Designing a minibinder for the nickel chaperone HypA

How can a small protein hold a surface that is part helix and part strand, with greasy side chains lying among charged ones? Nonpolar groups favor burial, whereas a charge or backbone amide that leaves water needs a new partner. That is the problem posed by this site on HypA, a hydrogenase maturation nickel metallochaperone from Alphaproteobacteria.

Target sequence: MHELSIASALFDIVSEQAKRFPGERVIGVTMSIGGVQALEPDAVRTCFTLLSEGSAIAGAELTIERRPIVVFCRRCEAEREADTNFACVTCGNYGVRLVGSQAMSVEKMTLRSRENTMDESHGR

Starting binder, 67 residues: QRYEVDEEYAFALFRYFKENNITKEEAKKFFDKLLEERAKVTEENGEITIYFGKLPLQFVIMIKFLQ

Predicted complex (target, then binder):
């Protein structure tokens, strides 16, 4: 999945939801990816920044969280976390099967009022 | 719970849209309404947070392939 397509989809969701709060600006966006999903975070951030220019989303921080790798460990006979070598972190066994979604998901967005302008003096 | 939008659910909805000649714009409006119903909004310390419940980006991308 191309990073531009991901950033575009994220921008579409975030921009539509921002319309519900017209006096607010978007300060943060969080998405998640599956533990083994290949994605270049800096490329996604760059595309998102460019798409956001001149909008209520401009300057928002994009956080990309990687979910733990979850496997069914045949030795433990249970779902466990695995390390990046696909070893069960509980017992060290490699007899595991990958479980859980590798989807890219939107988790949340945060908005703040622009009315929180500075009241500090411009002391010169 | 079983409310996670997964790949199978996204494909089923996309097929429904194609079979019923739903336009891109109609599908987008349906998706935006689904988002509003699913999202939870909180306000703390002057900040508004919208929680989307792990909404798959795959679905938004697939809508772009409707006619």
């Amino acid at each position: 999945m191309h990073e531009l397509s991901i950033a575009s989809a994220l921008f579409d969701i975030v921009s539509e939801q921002a319309k519900r709060f017209p006096g607010e600006r978007v300060i943060g966006v969080t998405m998640s990816i599956g533990g083994v999903q290949a994605l270049e975070p800096d490329a996604v951030r760059t595309c998102f920044t460019l798409l956001s220019e001149g909008s209520a989303i401009a300057g928002a921080e994009l956080t990309i969280e990687r979910r733990p790798i979850v496997v069914f460990c045949r030795r433990c006979e249970a779902e466990r976390e695995a390390d990046t070598n696909f070893a069960c972190v509980t017992c060290g066994n490699y007899g595991v099967r990958l479980v859980g979604s590798q989807a890219m998901s939107v988790e949340k967005m945060t908005l703040r009022s622009r009315e929180n302008t500075m009241d500090e003096s411009h002391g010169r | 719970q079983r409310y996670e939008v997964d790949e199978e659910y996204a494909f089923a909805l996309f097929r429904y849209f194609k079979e019923n000649n739903i336009t891109k714009e109609e599908a987008k409006k349906f998706f935006d309404k689904l988002l509003e119903e699913r999202a939870k909004v909180t306000e703390e310390n002057g900040e508004i947070t919208i929680y989307f419940g792990k909404l798959p980006l795959q679905f938004v991308i697939m809508i772009k392939f409707l006619q």

All structures and outcomes here are computed by a structural model and remain unverified by experiment. Each design mutates the baseline, the best binder so far. Mutated positions always belong to the binder, and target residues are identified as such.

1. In the binder's second helix, Leu35 touches target Gln17. In its second strand, Ile48 contacts target Phe21, Glu24 and Leu111. What do Leu35→Tyr and Ile48→Arg do? Prediction: computed binding stays about level, and the baseline stands. Tyr35 meets target Ile13. Arg48 keeps the nonpolar contacts and a backbone hydrogen bond to target Leu111, and forms a salt bridge with target Glu24. Its long stem may substitute for isoleucine.

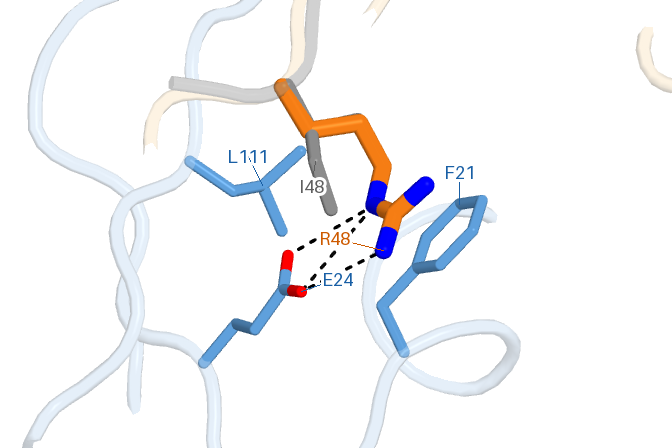
Ile48→Arg beside target Phe21, Glu24 and Leu111, with the old side chain gray, the new one orange and target residues blue. Here and below, any dashes link polar atoms that lie close in one sampled model; the text goes by what most predictions agree on, which may be fewer bonds.

2. Loop residue Phe52 lies among target Ile13, Gln17 and Val106 through Met109. Tyr51 touches target Lys108, Val60 meets target Ala9 and Ile13, and Leu35 meets target Gln17. How do Leu35→Gly, Tyr51→Pro, Phe52→Ser and Val60→Ser fare together? Prediction: the design ranks far worse, and the model cannot place it reliably. Lost nonpolar surface, glycine in a helix and proline in a strand could all contribute.

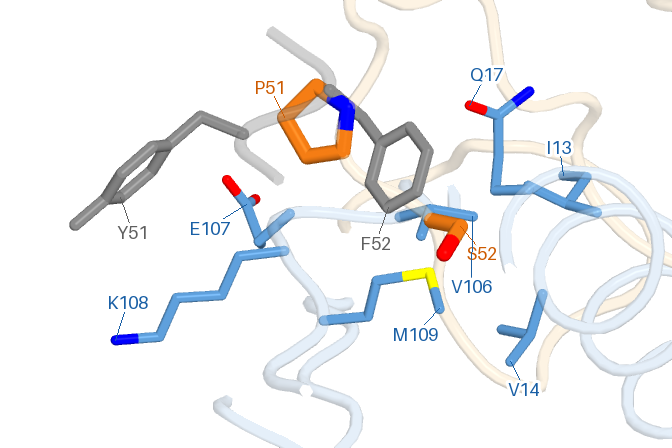
Phe52→Ser and Tyr51→Pro overlaid on the baseline pose, near target Ile13, Gln17, Lys108 and Met109.

3. Helical Glu36 rests against target Arg20, while strand residue Glu47 touches target Ile27 and Thr110 and bridges to target Arg112. What follows from Glu36→Arg and Glu47→Asp? Prediction: the ranking hardly moves. The shorter Asp47 retains the salt bridge but leaves target Ile27. Arg36 sits near a like charge, perhaps tolerated because water screens it. Binder Lys28 loses its bridge to target Glu16 without evident cost.

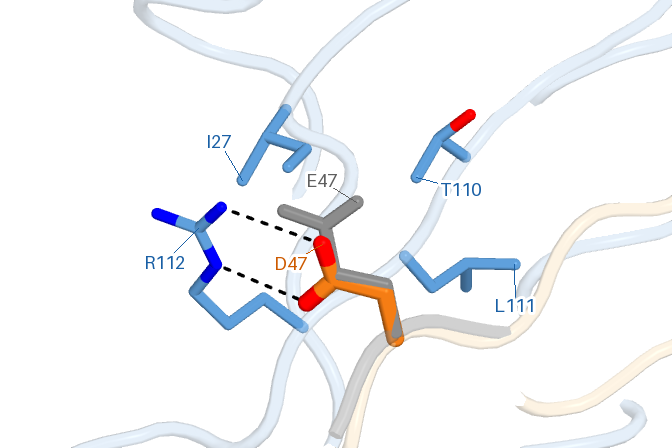
Glu47→Asp with target Ile27, Thr110 and Arg112.

4. Loop residue Leu55 makes a backbone hydrogen bond to target Val106, and Leu35 touches target Gln17. What happens with Leu35→Pro and Leu55→Arg? Prediction: computed binding goes down sharply. Pro35 makes no lasting contact, and Arg55 only brushes the target strand, without the backbone bond. Proline, lacking an amide hydrogen, may disrupt the helix, while arginine may suit a valine neighbor poorly.

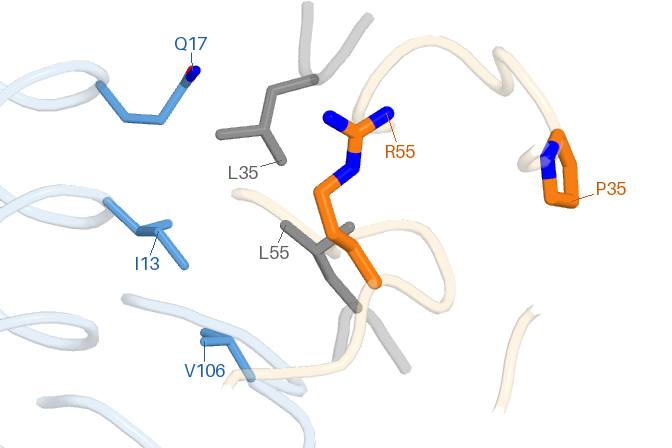
Leu55→Arg and Leu35→Pro with target Ile13, Gln17 and Val106.

5. Leu57, in the third helix, nestles among target Ala9, Leu10, Met104 and Val106. Ile48 adjoins target Phe21 and Leu111. What is the effect of Ile48→Phe and Leu57→Glu? Prediction: binding is computed to be much weaker, with no dependable placement. Burying a carboxylate among nonpolar groups is a likely cause, although the larger ring at 48 may also matter.

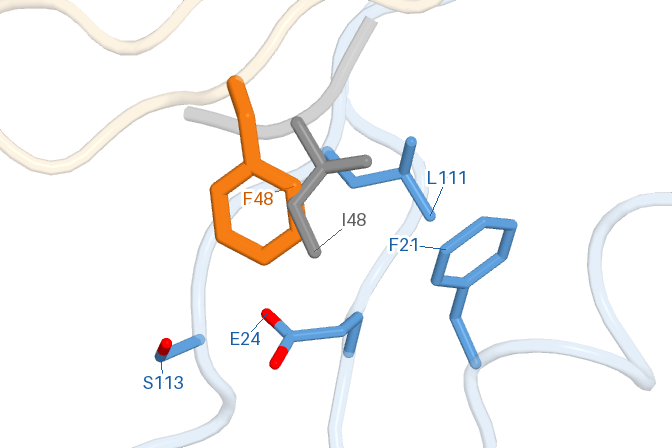
Ile48→Phe with target Phe21, Glu24 and Leu111.

6. Loop residue Lys54 only skims target Ser105 through Glu107, and Ile48 reaches target Phe21, Glu24 and Leu111. Where do Ile48→Val and Lys54→Asp lead? Prediction: the design ranks with the baseline, which stays. Val48 keeps target Phe21 and Leu111 along with the backbone bond, suggesting that a smaller side chain suffices. Asp54 approaches the like-charged target Glu107 with no clear penalty.

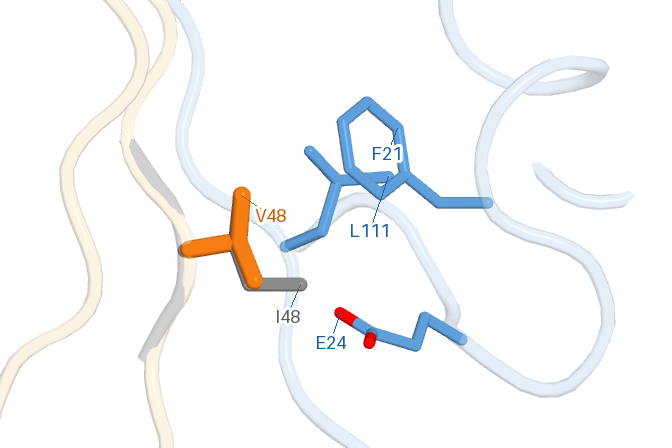
Ile48→Val with target Phe21, Glu24 and Leu111.

7. Val41, in the first strand, contacts target Phe21, and Thr49, in the second, contacts target Lys108. Do Val41→Ile and Thr49→Gln alter the picture? Prediction: computed binding is essentially unchanged. Ile41 meets the same ring, and Gln49 hydrogen-bonds to target Thr110. Such a bond may simply replace one made to water.

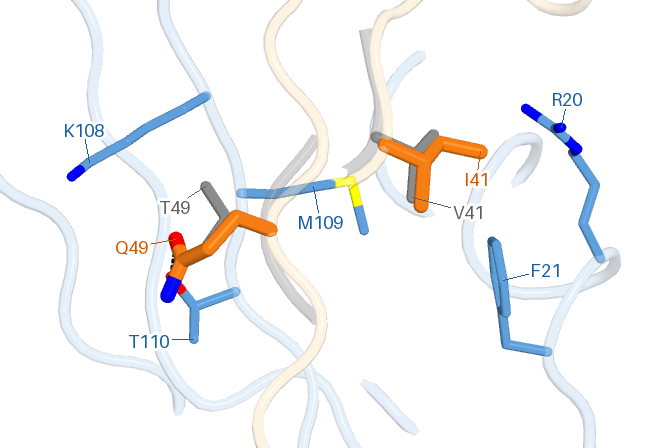
Thr49→Gln and Val41→Ile with target Phe21, Lys108 and Thr110.

8. Glu36 lies beside target Arg20, and Phe52 spans the space between the target's helix and strand. What comes of Glu36→Arg with Phe52→Lys? Prediction: predicted binding is far weaker, and the model settles on no convincing complex. Since design 3 tolerated Arg36, suspicion falls on lysine, which brings a charge toward target Ile13, Val106 and Met109.

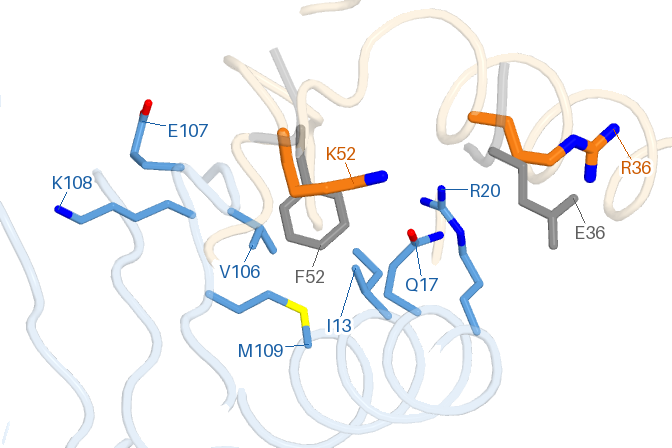
Phe52→Lys and Glu36→Arg with target Ile13, Arg20, Val106 and Met109.

9. Thr49 and Tyr51 both touch target Lys108, and Lys54 grazes target Glu107. Helical Lys64 hydrogen-bonds to target Ser8 and bridges to target Asp12. What about Thr49→Val, Tyr51→Phe, Lys54→His and Lys64→Arg? Prediction: there is no appreciable change in rank. Val49 and Phe51 still meet target Lys108, and His54 hydrogen-bonds to target Glu107. Arg64 keeps both partners and also reaches the backbone of target Ser8. The new side chains seem largely to repeat the old ones' work.

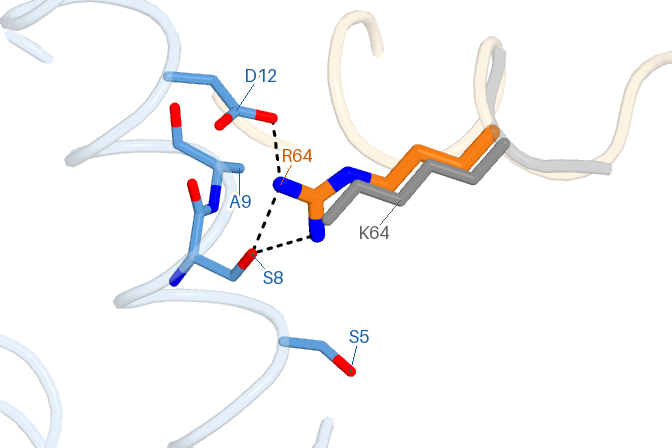
Lys64→Arg with target Ser5, Ser8, Ala9 and Asp12.

10. Glu36 meets target Arg20, and the loop bearing Phe52, Lys54 and Leu55 runs along target Ser105 through Met109. How does it respond to Glu36→Trp, Phe52→Lys, Lys54→Arg and Leu55→Ile? Prediction: computed binding goes down. Trp36 reaches target Phe21, and Arg54 bridges to target Glu107. However, Lys52 hydrogen-bonds to target Gln17 while abandoning target Ile13 and Met109, and Ile55 lacks the backbone bond to target Val106. The lost nonpolar contact at 52 plausibly outweighs the additions.

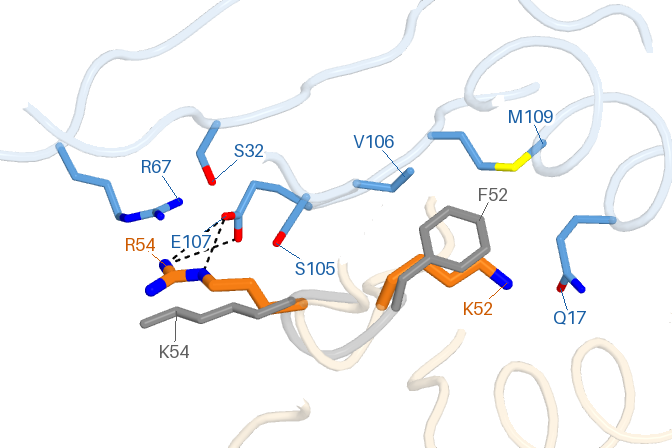
Phe52→Lys and Lys54→Arg with target Gln17, Arg67, Glu107 and Met109.

11. Phe31 and Phe52 both contact target Ile13, Lys54 skirts the target strand, and Lys64 pairs with target Asp12. What results from Phe31→Tyr, Phe52→Ile, Lys54→Ala and Lys64→Met? Prediction: it ranks about the same as the baseline. Ile52 covers less surface but retains target Val106 and Met109, so nonpolar character may count for more than the ring. Met64 meets target Ser8 and Ala9, while Tyr31 and binder Lys28 take up target Asp12, possibly compensating for the lost bridge. The backbone bond to target Val106 passes from binder Leu55 to Gly53.

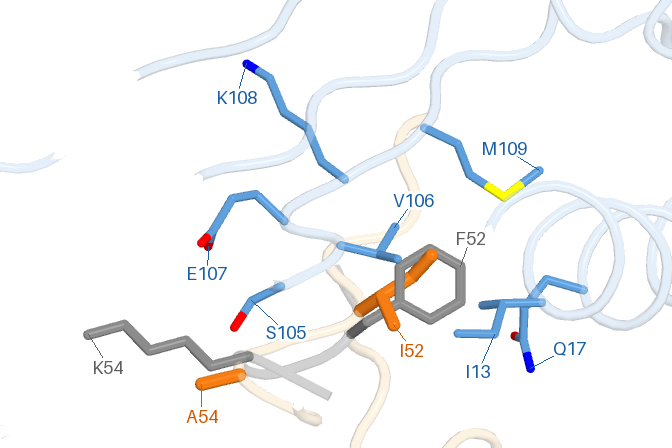
Phe52→Ile and Lys54→Ala with target Ile13, Val106, Glu107 and Met109.

12. Strand residue Ile50 contacts target Phe21, Met109 and Leu111, next to the patch covered by Phe52. How do Ile50→Trp and Phe52→Asp compare with the baseline? Prediction: the design ranks much worse. Trp50 gains target Gln17 and Lys108 but loses target Leu111, and Asp52 retains only its backbone bond to target Glu107. Another polar residue at 52 is a probable cause, though tryptophan's bulk may share the blame.

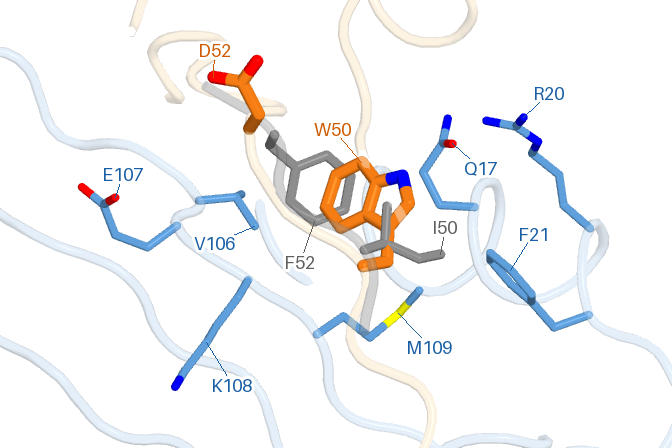
Ile50→Trp and Phe52→Asp with target Gln17, Phe21, Val106 and Met109.

13. Helical Asp32 sits near the like-charged target Glu16. Lys54 and Gln58 have only glancing contacts, the latter with target Met1, and Leu55 bonds to the backbone of target Val106. What do Asp32→Asn, Lys54→Arg, Leu55→Ile and Gln58→Glu produce? Prediction: predicted binding is stronger, and this becomes the baseline. Asn32 removes the charge repulsion, Arg54 bridges to target Glu107 despite nearby target Arg67, and Ile55 adds packing against target Val106. Glu58 hydrogen-bonds to the backbone of target Met104, and binder Glu7 to target Ser101. No mutation can be credited alone. Arg54 and Ile55 also appeared in design 10, so their value may depend on their neighbors.

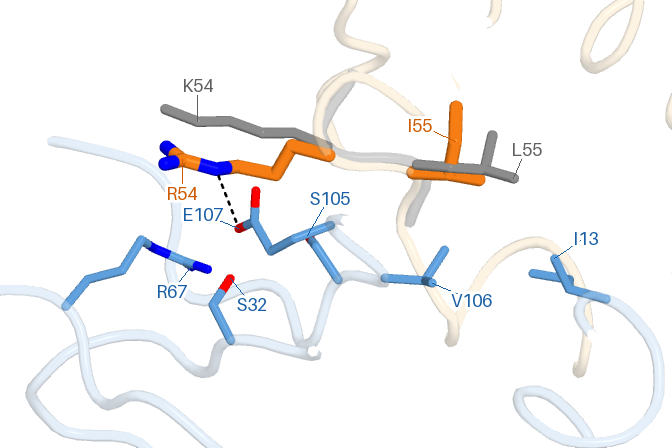
Lys54→Arg and Leu55→Ile with target Arg67, Ser105, Val106 and Glu107.

14. Phe31 and Leu35 touch target Ile13 and Gln17, respectively. Arg54 now pairs with target Glu107, and Glu58 with the backbone of target Met104. What happens on making Phe31→Trp, Leu35→Thr, Arg54→Asp and Glu58→Tyr? Prediction: computed binding drops. Trp31 and Thr35 make little contact, and Asp54 replaces attraction with repulsion. Tyr58 trades the backbone bond for one to target Gln37, and binder Glu7 releases target Ser101. Design 6 tolerated Asp54, but there it had no salt bridge to lose. The cost here may be shared.

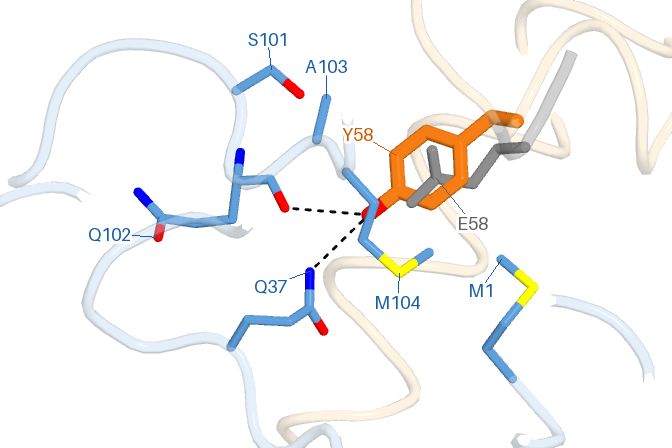
Glu58→Tyr with target Met1, Gln37, Ala103 and Met104.

15. Tyr51 leans on target Lys108, and loop residue Pro56 lightly brushes target Ala103 through Ser105. What do Tyr51→Asp and Pro56→Ala bring? Prediction: computed binding goes up substantially, and both mutations enter the baseline. Neither new side chain makes much contact, so their contacts do not explain the gain. Elsewhere, binder Arg2 bridges to target Glu107, Glu7 bonds to the backbone of target Gln102, and Thr49 shifts to target Thr110. Removing proline might let the loop settle differently, or Asp51 might complement nearby target Lys108, but the two are not separated.

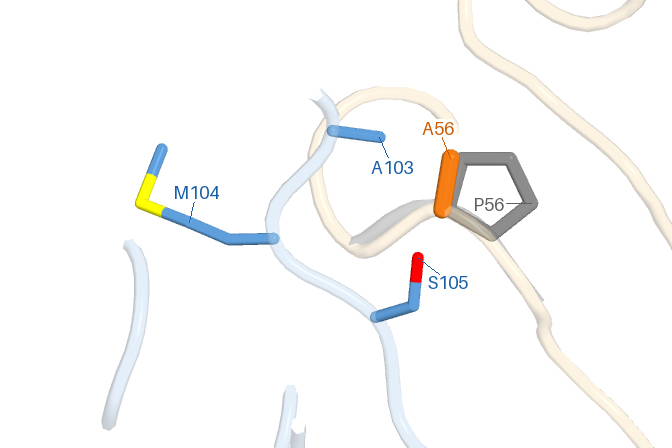
Pro56→Ala with target Ala103, Met104 and Ser105.

16. In the loop, Gly53 makes a backbone hydrogen bond to target Glu107, and Arg54 bridges to its side chain. What is the outcome of Gly53→Val and Arg54→Pro? Prediction: predicted binding is much weaker. Both interactions vanish, as do the binder Arg2 and Glu7 contacts just gained. Valine and proline restrict backbone angles and may prevent the loop from following the target strand.

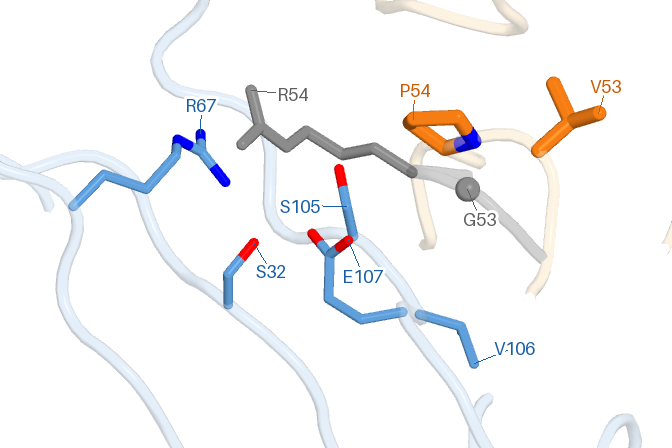
Arg54→Pro and Gly53→Val with target Arg67, Ser105, Val106 and Glu107.

17. Glu47 touches target Ile27 and pairs with target Arg112, while Thr49 meets target Thr110. Do Glu47→Asp and Thr49→Val matter? Prediction: computed binding holds steady, and the baseline is kept. Asp47 preserves the salt bridge, and Val49 only grazes the target. As before, both positions appear forgiving.

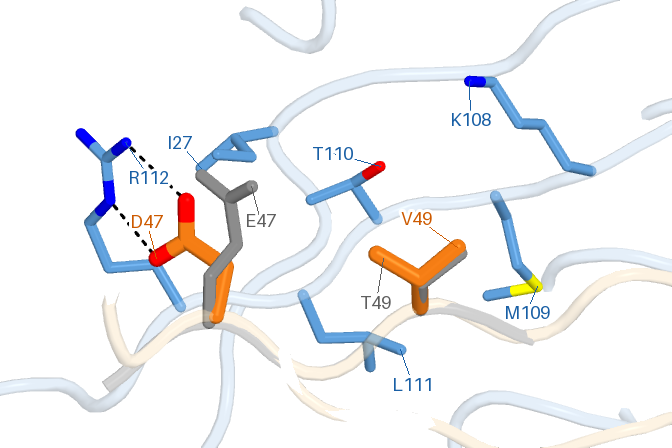
Glu47→Asp and Thr49→Val with target Ile27, Lys108, Thr110 and Arg112.

The best binder is design 15, which ranks far better than the start and has a confidently modelled interface. It carries Asp32→Asn, Tyr51→Asp, Lys54→Arg, Leu55→Ile, Pro56→Ala and Gln58→Glu.

Final sequence: QRYEVDEEYAFALFRYFKENNITKEEAKKFFNKLLEERAKVTEENGEITIDFGRIALEFVIMIKFLQ

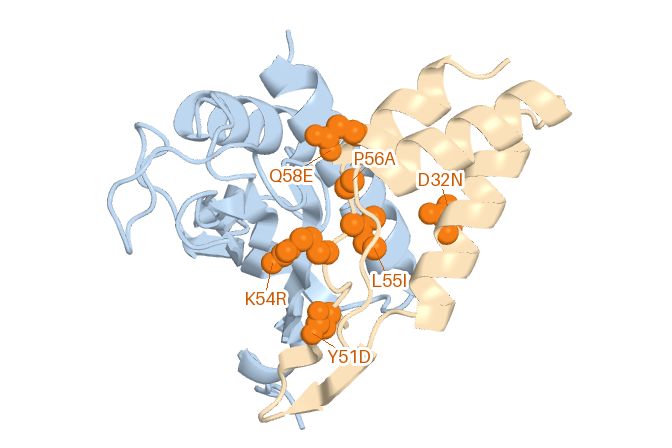
The final complex, with the target pale blue, the binder pale orange and side chains that differ from the start as orange spheres.

What does this target want? The predictions favor a binder that follows its strand from Met104 to Leu111, making backbone hydrogen bonds through binder positions 48, 50, 52, 53, 55 and 57. They also favor nonpolar side chains between that strand and the target helix: phenylalanine or isoleucine at 52 against target Val106 and Met109, isoleucine at 50 against target Phe21, and leucine at 57 against target Ala9 and Leu10. Binder Phe31 and Val60 cover target Ile13.

Around this core, the favored design places neutral Asn32 by target Glu16, Arg54 by target Glu107 and Glu58 by the backbone of target Met104, with Asp51, Gly53, Ile55 and Ala56 in and beside the loop. An acid at 47 pairs with target Arg112. Positions 48, 49 and 64 accept several side chains, and extra polar contacts there bring no clear predicted gain.

The predictions disfavor polar or charged residues at 52 most consistently. With less certainty, since mutations came in groups, they also argue against an acid at 57, glycine or proline at 35, proline at 51, and valine and proline at 53 and 54.